The target is a retroviral-like aspartic protease family protein from a Verrucomicrobiota bacterium, possibly a single domain of it.

Target sequence: MGTFNVGCLIKNAVDREKAVRIPKLMVDTGSEATWIPKRMLVQAAIKPEKRQAYQMANGQWLYRDVGYAVIRVGDLETIEEVVFAEPGDYSLLGAHTLEGLNLVVDSRSKRLIPGPVRQAQIAPRRMGDPGFVMPAREVQGKPGPAPVVAFPRRRKATKRNGNGSRH

Starting antibody Fv, numbered sequentially along each chain: VH: EVQLQQSGPELVKPGASVKMSCKASGYTFTSHSMHWNKQSHGKSLEWIGYIYTDIGEPGYNHKFKGKATLTVDKSSSTAYMDVRTLTSEDSAVYYCGRRTEKGMDYWGQGTTLTVSS VL: DVLMTQTPLSLPVSLGDQASISCRSSQTLEHPIVGLFLEWYLQKPGQSPKLLIYKASNRFSGVPDRFSGSGSGTDFTLKISRVEAEDLGVYYCFQYMGGTYTFGGGTKLEIK

In silico complex, binder last:
Amino acid sequence: MGTFNVGCLIKNAVDREKAVRIPKLMVDTGSEATWIPKRMLVQAAIKPEKRQAYQMANGQWLYRDVGYAVIRVGDLETIEEVVFAEPGDYSLLGAHTLEGLNLVVDSRSKRLIPGPVRQAQIAPRRMGDPGFVMPAREVQGKPGPAPVVAFPRRRKATKRNGNGSRH
Amino acid sequence: EVQLQQSGPELVKPGASVKMSCKASGYTFTSHSMHWNKQSHGKSLEWIGYIYTDIGEPGYNHKFKGKATLTVDKSSSTAYMDVRTLTSEDSAVYYCGRRTEKGMDYWGQGTTLTVSS
Amino acid sequence: DVLMTQTPLSLPVSLGDQASISCRSSQTLEHPIVGLFLEWYLQKPGQSPKLLIYKASNRFSGVPDRFSGSGSGTDFTLKISRVEAEDLGVYYCFQYMGGTYTFGGGTKLEIK
Repeated sequence: MGTFNVGCLIKNAVDREKAVRIPKLMVDTGSEATWIPKRMLVQAAIKPEKRQAYQMANGQWLYRDVGYAVIRVGDLETIEEVVFAEPGDYSLLGAHTLEGLNLVVDSRSKRLIPGPVRQAQIAPRRMGDPGFVMPAREVQGKPGPAPVVAFPRRRKATKRNGNGSRH
Repeated sequence: EVQLQQSGPELVKPGASVKMSCKASGYTFTSHSMHWNKQSHGKSLEWIGYIYTDIGEPGYNHKFKGKATLTVDKSSSTAYMDVRTLTSEDSAVYYCGRRTEKGMDYWGQGTTLTVSS
Repeated sequence: DVLMTQTPLSLPVSLGDQASISCRSSQTLEHPIVGLFLEWYLQKPGQSPKLLIYKASNRFSGVPDRFSGSGSGTDFTLKISRVEAEDLGVYYCFQYMGGTYTFGGGTKLEIK
């Protein structure tokens, strides 16, 4: 339905003294990964650790650097993989980060609220048992973990920066 | 020489507020966060929170949220902690500590707060 | 909150003894890529705390080599190979993995 933004703090996971405030990050449960402008991640001295492929909704492949950051929303924080968003990409708070913070979207109020209490299991669940959930997207496109960004949204109005970011 | 000079002892009545200070010298104040810690007499250390001194962004132990407020004045290289709605349980020594990636490497001398009716 | 349990609460020693202090967390303080989020501090009588060990095992500048830290996951240890009088005081572990950061309850190192 309607989208909304939240503010967050991004910290360097190795050196928590390096932190950057992100005033607006669009909440998008359709994106597994969190996407942060590369400029902000560089400002926090967050290094790329690997490069990942993402498939856009139009079928085109994007390749982006990925690193690790502490993401704080309100008083909650978690260490997460973050995508180094290029100019023209959206800045997104993704589903994996919401899970790590135990937050869910309340679409009515356009807010993040605490998720359900996580329950201990008496016995392990197995594939085929009632309530077992196969991870989504584990069979996507190319070999290896290539998370798909569900991208029905338009690019930002500003054009891509011409500084050589053709990764 | 890095130094953190904290404000002097405070004797206050229940229900009041107190604002204590931690003045930094010998380093670039905005390059490091400032942490605050509480130690009641004869008790262990308890972490209150931090503030990123360059952007003024605080983070709190949930036990102290609403009780303590952390601020900075960059022009005087001073961190402040305001503790409100004081009770006898707030009586303690309060320390500021400069943090680096290696930890809280310099600590102030402590401010003793006594809340007495 | 991450609970930090130190044992023992009090550790009487003779000068020259080896001392060993344990710190256990209710959650892992280890990220497989980023590292370990544990520190050790010493508070001598009448003094402010001082940093001894960072990232579980690295001695801070000026800390004698008789101090060593070890451990991973949820279990961490500080050892003093030969206790000296200047080592007496209360030792605290400290975690900063995430959320609310917490100190352990302290271990008092004192003379028998």

Every structure and outcome here was computed by a prediction model, and none was measured in an assay.

The first variant combined heavy I55F, E57I and R99I, and it scored far below the reference, the best design so far, which was then the starting Fv. In CDR-H2, heavy I55 had rested against target R21 and hydrogen-bonded to it through the backbone, whereas phenylalanine lay against target A19. Heavy E57 had formed salt bridges with target R21 and R72, but isoleucine merely touched R21. In CDR-H3, heavy R99I exchanged a salt bridge with target E17 for contact with target R16, and heavy S33 also lost its hydrogen bonds to E17. Putting hydrocarbon opposite charged residues probably cost a great deal, although no single mutation could be blamed.

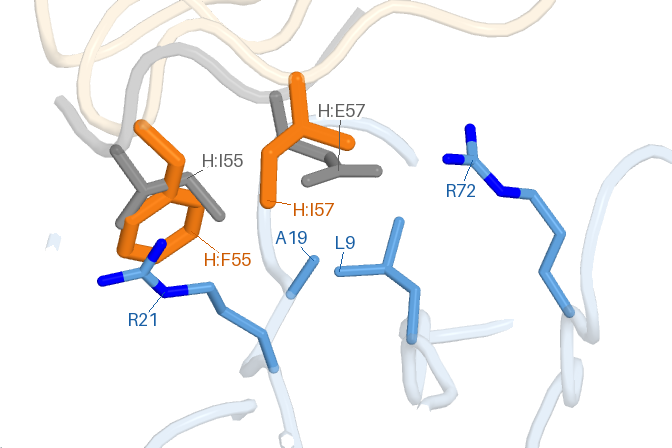
Heavy E57I and I55F near target L9, A19, R21 and R72, with old side chains in gray, new ones in orange and target residues in blue. These views use one predicted model apiece and draw its polar contacts as dashes; the text goes by what most predictions agree on, which may be fewer bonds.

Heavy Y52T was predicted to impair binding severely. The tyrosine, in CDR-H2, had lain across target L9, K11, R16, E17 and A19 and hydrogen-bonded to the backbone of R16. With threonine, the model could not place the antibody reliably. Threonine has a hydroxyl too, but it probably lacked both the reach for that bond and the broad surface of the ring.

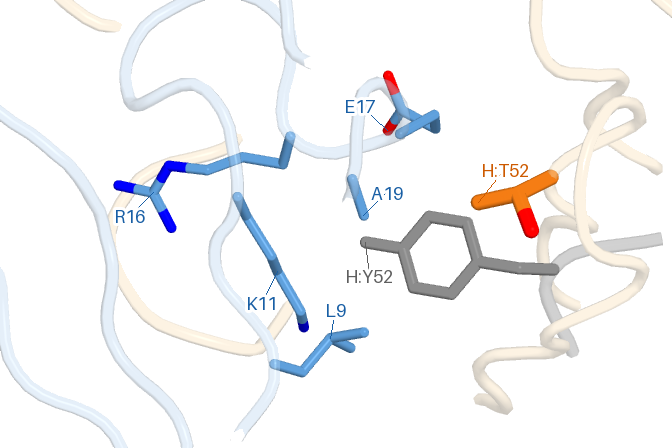
Heavy Y52T with target L9, K11, R16, E17 and A19.

Heavy I55V scored far below the reference. The isoleucine's contacts with target R21 gave way to an uncertain binding arrangement. Valine is only one carbon smaller and has the same backbone groups, so the fit here may have been very close, but the contacts did not explain so large a loss.

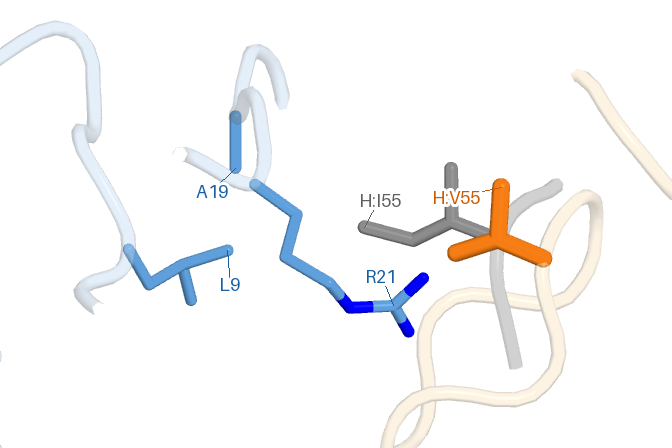
Heavy I55V, with the two designs superimposed, beside target L9, A19 and R21.

Light G98S was predicted to improve binding, and this variant became the reference. The glycine in CDR-L3 had only grazed target E77, whereas serine settled against it. A small polar side chain suits the edge of a carboxylate, and it may have filled a gap or steadied the loop. No new hydrogen bond was evident.

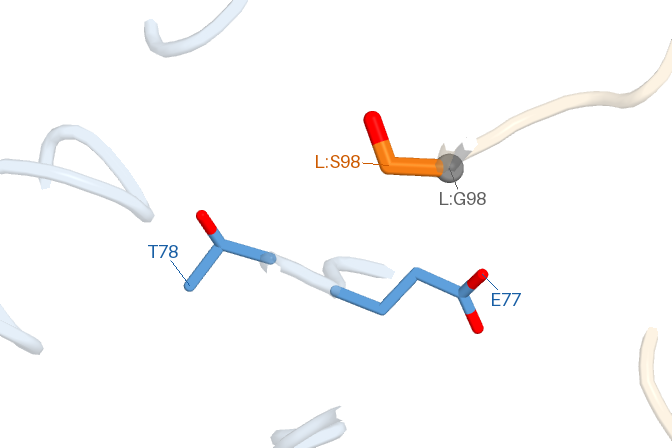
Light G98S, with the two designs superimposed, beside target E77 and T78.

A variant carrying heavy S33D with light K55E and Y101V scored far below the new reference, and its position on the target was uncertain. Heavy S33 had hydrogen-bonded to target E17, so aspartate would have set one acid against another. Light Y101 had hydrogen-bonded to target K11, R16 and E77, which valine's side chain could not do. Light K55 had only brushed target V14. The serine and tyrosine replacements were the likelier causes, but neither was tested alone.

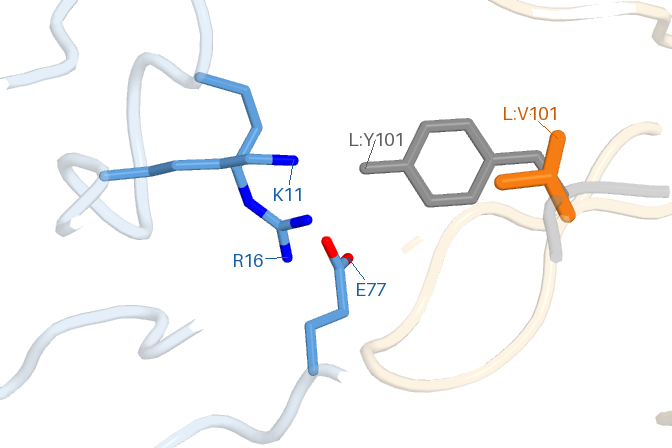
Light Y101V, with the two designs superimposed, near target K11, R16 and E77.

With heavy Y52R, predicted binding was greatly impaired. The tyrosine's broad contact and its hydrogen bond to the backbone of target R16 were not replaced by any dependable arrangement. Arginine is long and can donate hydrogen bonds, but it would have brought positive charge close to target K11 and R16. Together with the threonine result, this suggested that the site needed the flat, neutral shape of tyrosine.

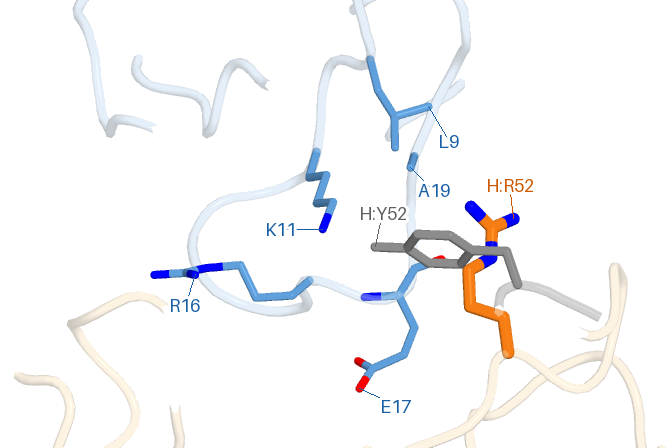
Heavy Y52R with target L9, K11, R16, E17 and A19.

Heavy R99L together with light V34A and F37L scored far below the reference. Heavy R99 had lain against target E17. In CDR-L1, light V34 had touched target A13, V14 and Y68, and light F37 had covered target R16 and I79. The model found no convincing complex for the variant. Shrinking these light chain residues plausibly left gaps over a largely hydrophobic patch, while leucine removed a positive charge near target E17, but the effects could not be separated.

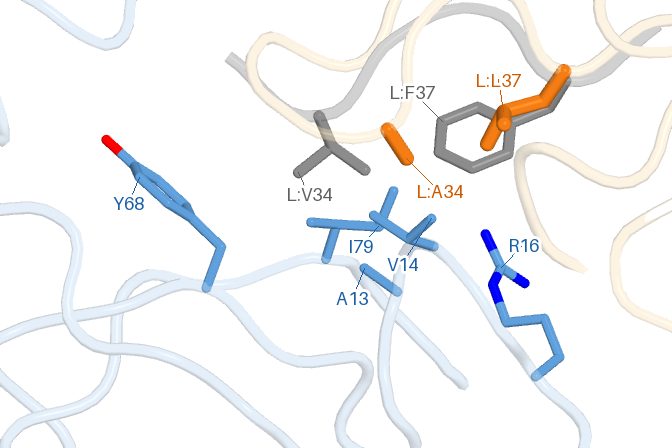
Light V34A and F37L, with the two designs superimposed, near target A13, V14, R16, Y68 and I79.

Heavy G56D scored above the reference and replaced it, so light G98S and heavy G56D were both carried forward. This CDR-H2 position made only glancing contact with target R21, before and after, and so the contacts did not explain the gain. The added negative charge may have complemented target R21 and R72 from a distance, or aspartate may have favored a useful loop shape.

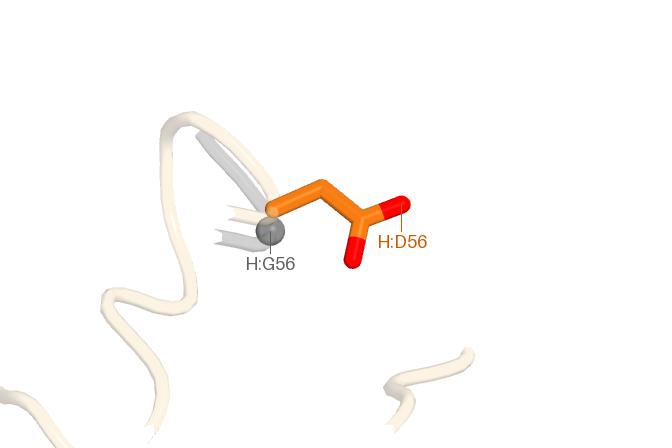
Heavy G56D, with no target residue close enough to be drawn.

Light H31Y left predicted binding essentially unchanged and was not kept. Histidine and tyrosine both rested against target Y68 and I79, suggesting that either ring served at this CDR-L1 position. Elsewhere, the backbone of light G99 gained a hydrogen bond to target E77, while light I33 lost touch with target E49 and light Y101 fitted less closely against target E77. These changes may have offset one another.

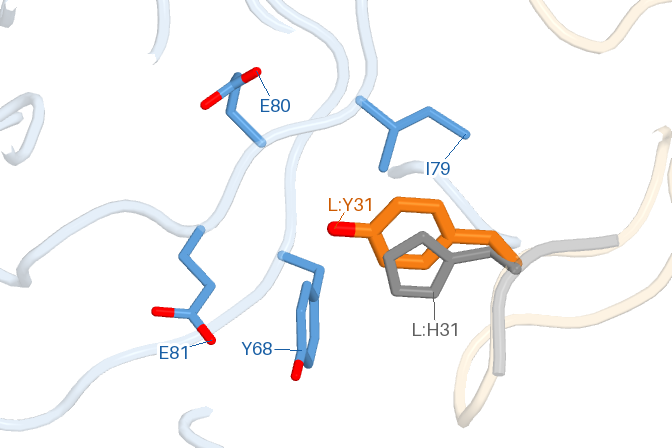
Light H31Y with target Y68, I79, E80 and E81.

Light V34M was predicted to impair binding sharply. Valine had nestled against target A13, V14 and Y68, but with methionine the antibody could not be positioned with confidence. The longer side chain may have been hard to accommodate in the way this reference sat on the target.

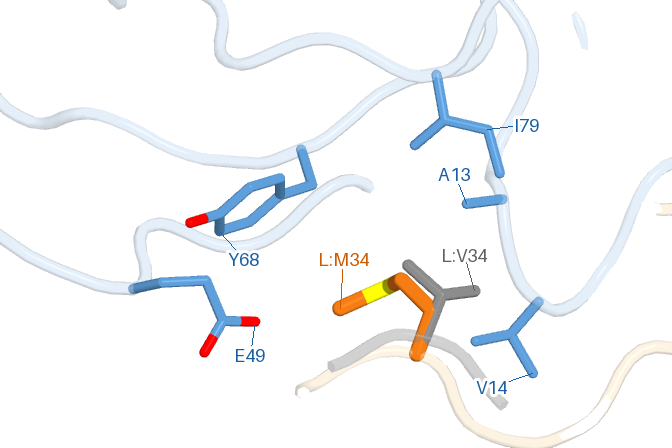
Light V34M with target A13, V14, E49, Y68 and I79.

The combination of heavy D54N and E57D with light V34M scored above the reference, and all three mutations were carried forward. Heavy position 54 had no lasting target contact as either residue. Heavy D57 kept the salt bridges to target R21 and R72, although the shorter acid gave up the glutamate's close fit against them and target L9. Light M34 touched target A13, E49 and Y68, no longer V14.

The antibody also shifted, gaining a hydrogen bond between the backbones of light G99 and target E77 and losing one from the backbone of heavy P58 to target R72. Since methionine alone had scored so poorly, the heavy chain mutations may have permitted a placement with room for it. The gain belonged to the combination, and it showed how much a mutation's effect could depend on the rest of the design.

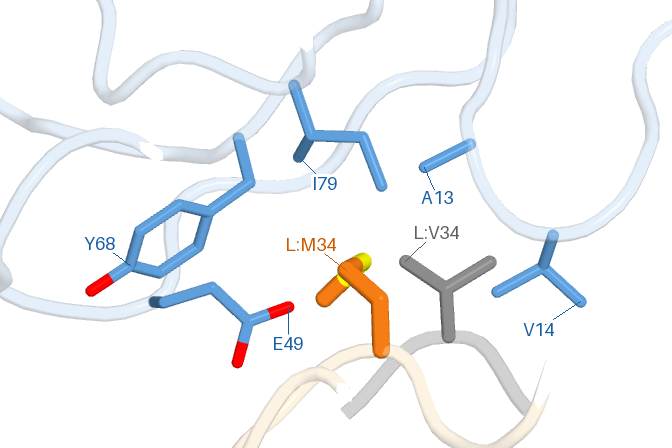
Light V34M near target A13, V14, E49, Y68 and I79.

Heavy G59E was predicted to impair binding relative to this reference. Glycine had made scant contact with target R72 and D75. Glutamate formed salt bridges with target K11 and R72, but it also came close to the like-charged target E77. The antibody moved, and hydrogen bonds from heavy Y50 to target R72 and from light Y101 to target E77 were lost. Light G99 still bonded to target E77, though no longer to its backbone, and light M34 gained contact with target V14. The new salt bridges apparently did not repay the repulsion and the disturbed hydrogen bonds.

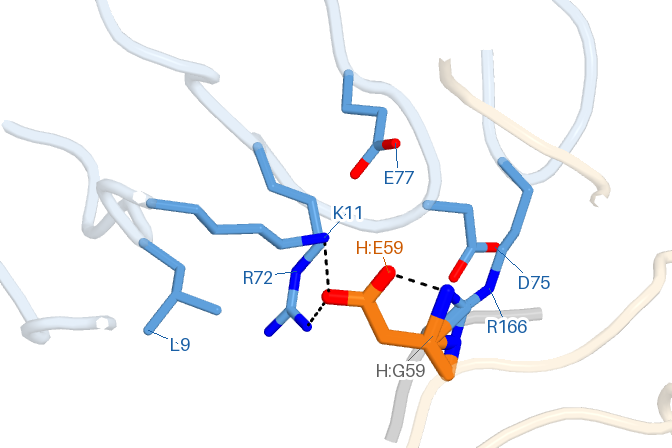
Heavy G59E with target L9, K11, R72, D75 and E77.

Heavy N54D and I55V, combined with light I33G, scored far below the reference and yielded no trustworthy complex. The first mutation restored the original aspartate at a position without stable target contact. The second shortened the isoleucine lying against target R21, and the third removed a side chain that had touched target E49 and Y68. Heavy I55V had been very damaging alone in the starting design and may have sufficed here, so little could be concluded about the other two.

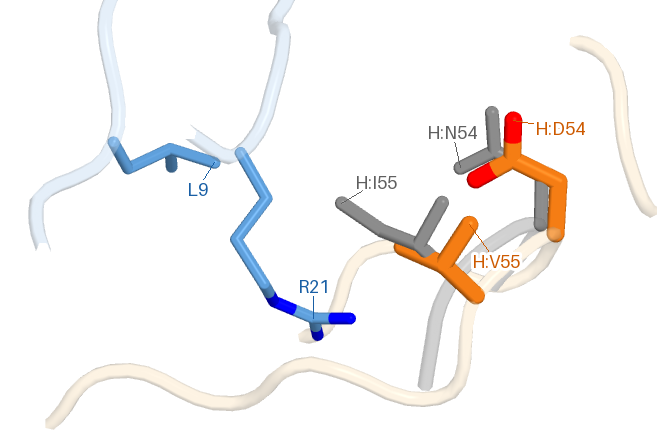
Heavy I55V and N54D, with the two designs superimposed, near target L9 and R21.

Heavy R99Q scored below the reference. Arginine had lain against target E17, whereas glutamine lay against target R16 in a shifted complex. Heavy S33 lost its hydrogen bonds to target E17, and light F37 lost contact with target R16. A new hydrogen bond from heavy H32 to target E17 and a salt bridge from light E39 to target R16 apparently did not compensate. The first variant, which included heavy R99I, had shown a similar rearrangement around target E17. The arginine may therefore have helped hold that acid in place, even though the reference no longer showed a salt bridge between them.

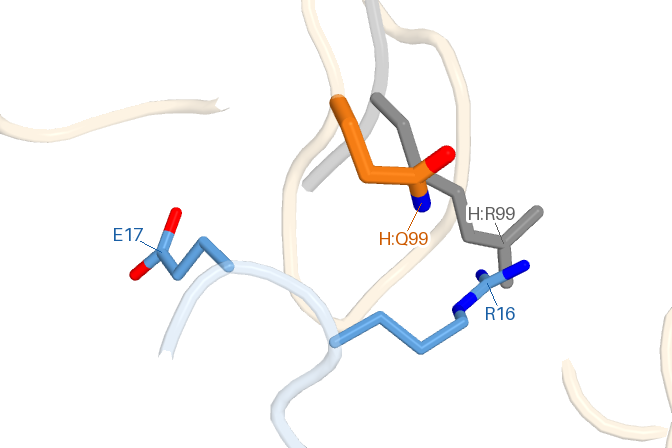
Heavy R99Q with target R16 and E17.

For heavy Y50K and D56E with light I33Y, the prediction was a large loss of binding. Heavy Y50 had hydrogen-bonded to target K11 and R72, heavy D56 had skimmed target R21, and light I33 had touched target E49 and Y68. No reliable arrangement emerged for the variant. Lysine at heavy position 50 would have faced positive charges, making it a plausible cause, although the longer acid or the bulky new tyrosine could also have contributed.

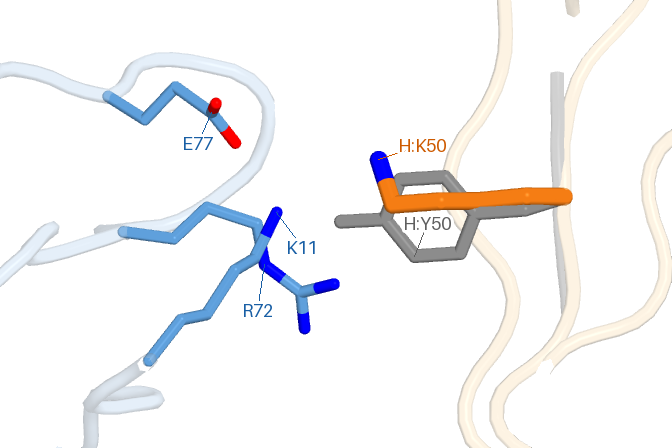
Heavy Y50K with target K11, R72 and E77.

Heavy Y52F and D57W with light F37Y scored far below the reference, and the model could not settle on a complex. Phenylalanine kept the ring of heavy Y52 but lacked the hydroxyl for bonding to the backbone of target R16. Tryptophan replaced the acid paired with target R21 and R72 with a large neutral group. Light F37Y added a hydroxyl to a ring that had fitted against target A13, R16 and I79. Any of these could have hurt, so the variant did not establish that the hydroxyl of heavy Y52 was essential.

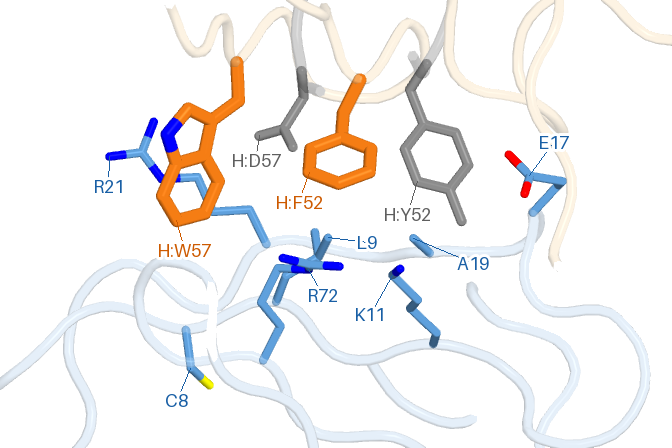
Heavy Y52F and D57W near target L9, K11, E17, A19, R21 and R72.

The best design overall carried heavy D54N, G56D and E57D with light V34M and G98S. It scored far above the starting Fv, and its interface was predicted with confidence.

Final sequence: VH: EVQLQQSGPELVKPGASVKMSCKASGYTFTSHSMHWNKQSHGKSLEWIGYIYTNIDDPGYNHKFKGKATLTVDKSSSTAYMDVRTLTSEDSAVYYCGRRTEKGMDYWGQGTTLTVSS VL: DVLMTQTPLSLPVSLGDQASISCRSSQTLEHPIMGLFLEWYLQKPGQSPKLLIYKASNRFSGVPDRFSGSGSGTDFTLKISRVEAEDLGVYYCFQYMSGTYTFGGGTKLEIK

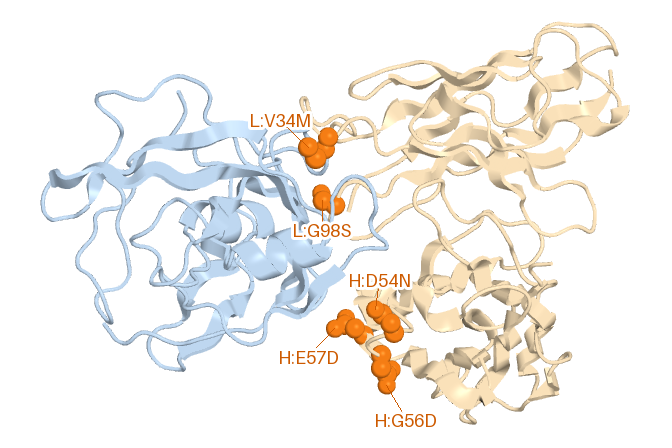
The whole final complex, with the target in pale blue, the antibody in pale orange and side chains that differ from the start as orange spheres.

Against this target, the predictions favored an acidic CDR-H2 facing target R21 and R72, with aspartate at heavy position 56 and a salt-bridging acid at heavy position 57. They favored keeping isoleucine at heavy position 55 against target R21, and tyrosine at heavy position 52 across the surface from target L9 to A19. Heavy Y50 and light Y101 supplied neutral hydrogen-bonding groups to the mixed charges of target K11, R16, R72 and E77, although their replacements were tested only in combinations. Target E17 was best served by heavy S33 and R99, while heavy K65 paired with target D75 and was never varied.

On the light chain, the modelled interface relied on hydrophobic side chains at positions 33, 34 and 37 over target A13, Y68 and I79, with methionine at 34 favored only alongside heavy D54N and E57D. Either histidine or tyrosine served at light position 31, and serine was preferred to glycine at light position 98, beside target E77. The predictions argued against shortening heavy I55, replacing the ring of heavy Y52, removing the charges at heavy positions 57 and 99, or adding a charge where it would meet a like one, even when it also made salt bridges.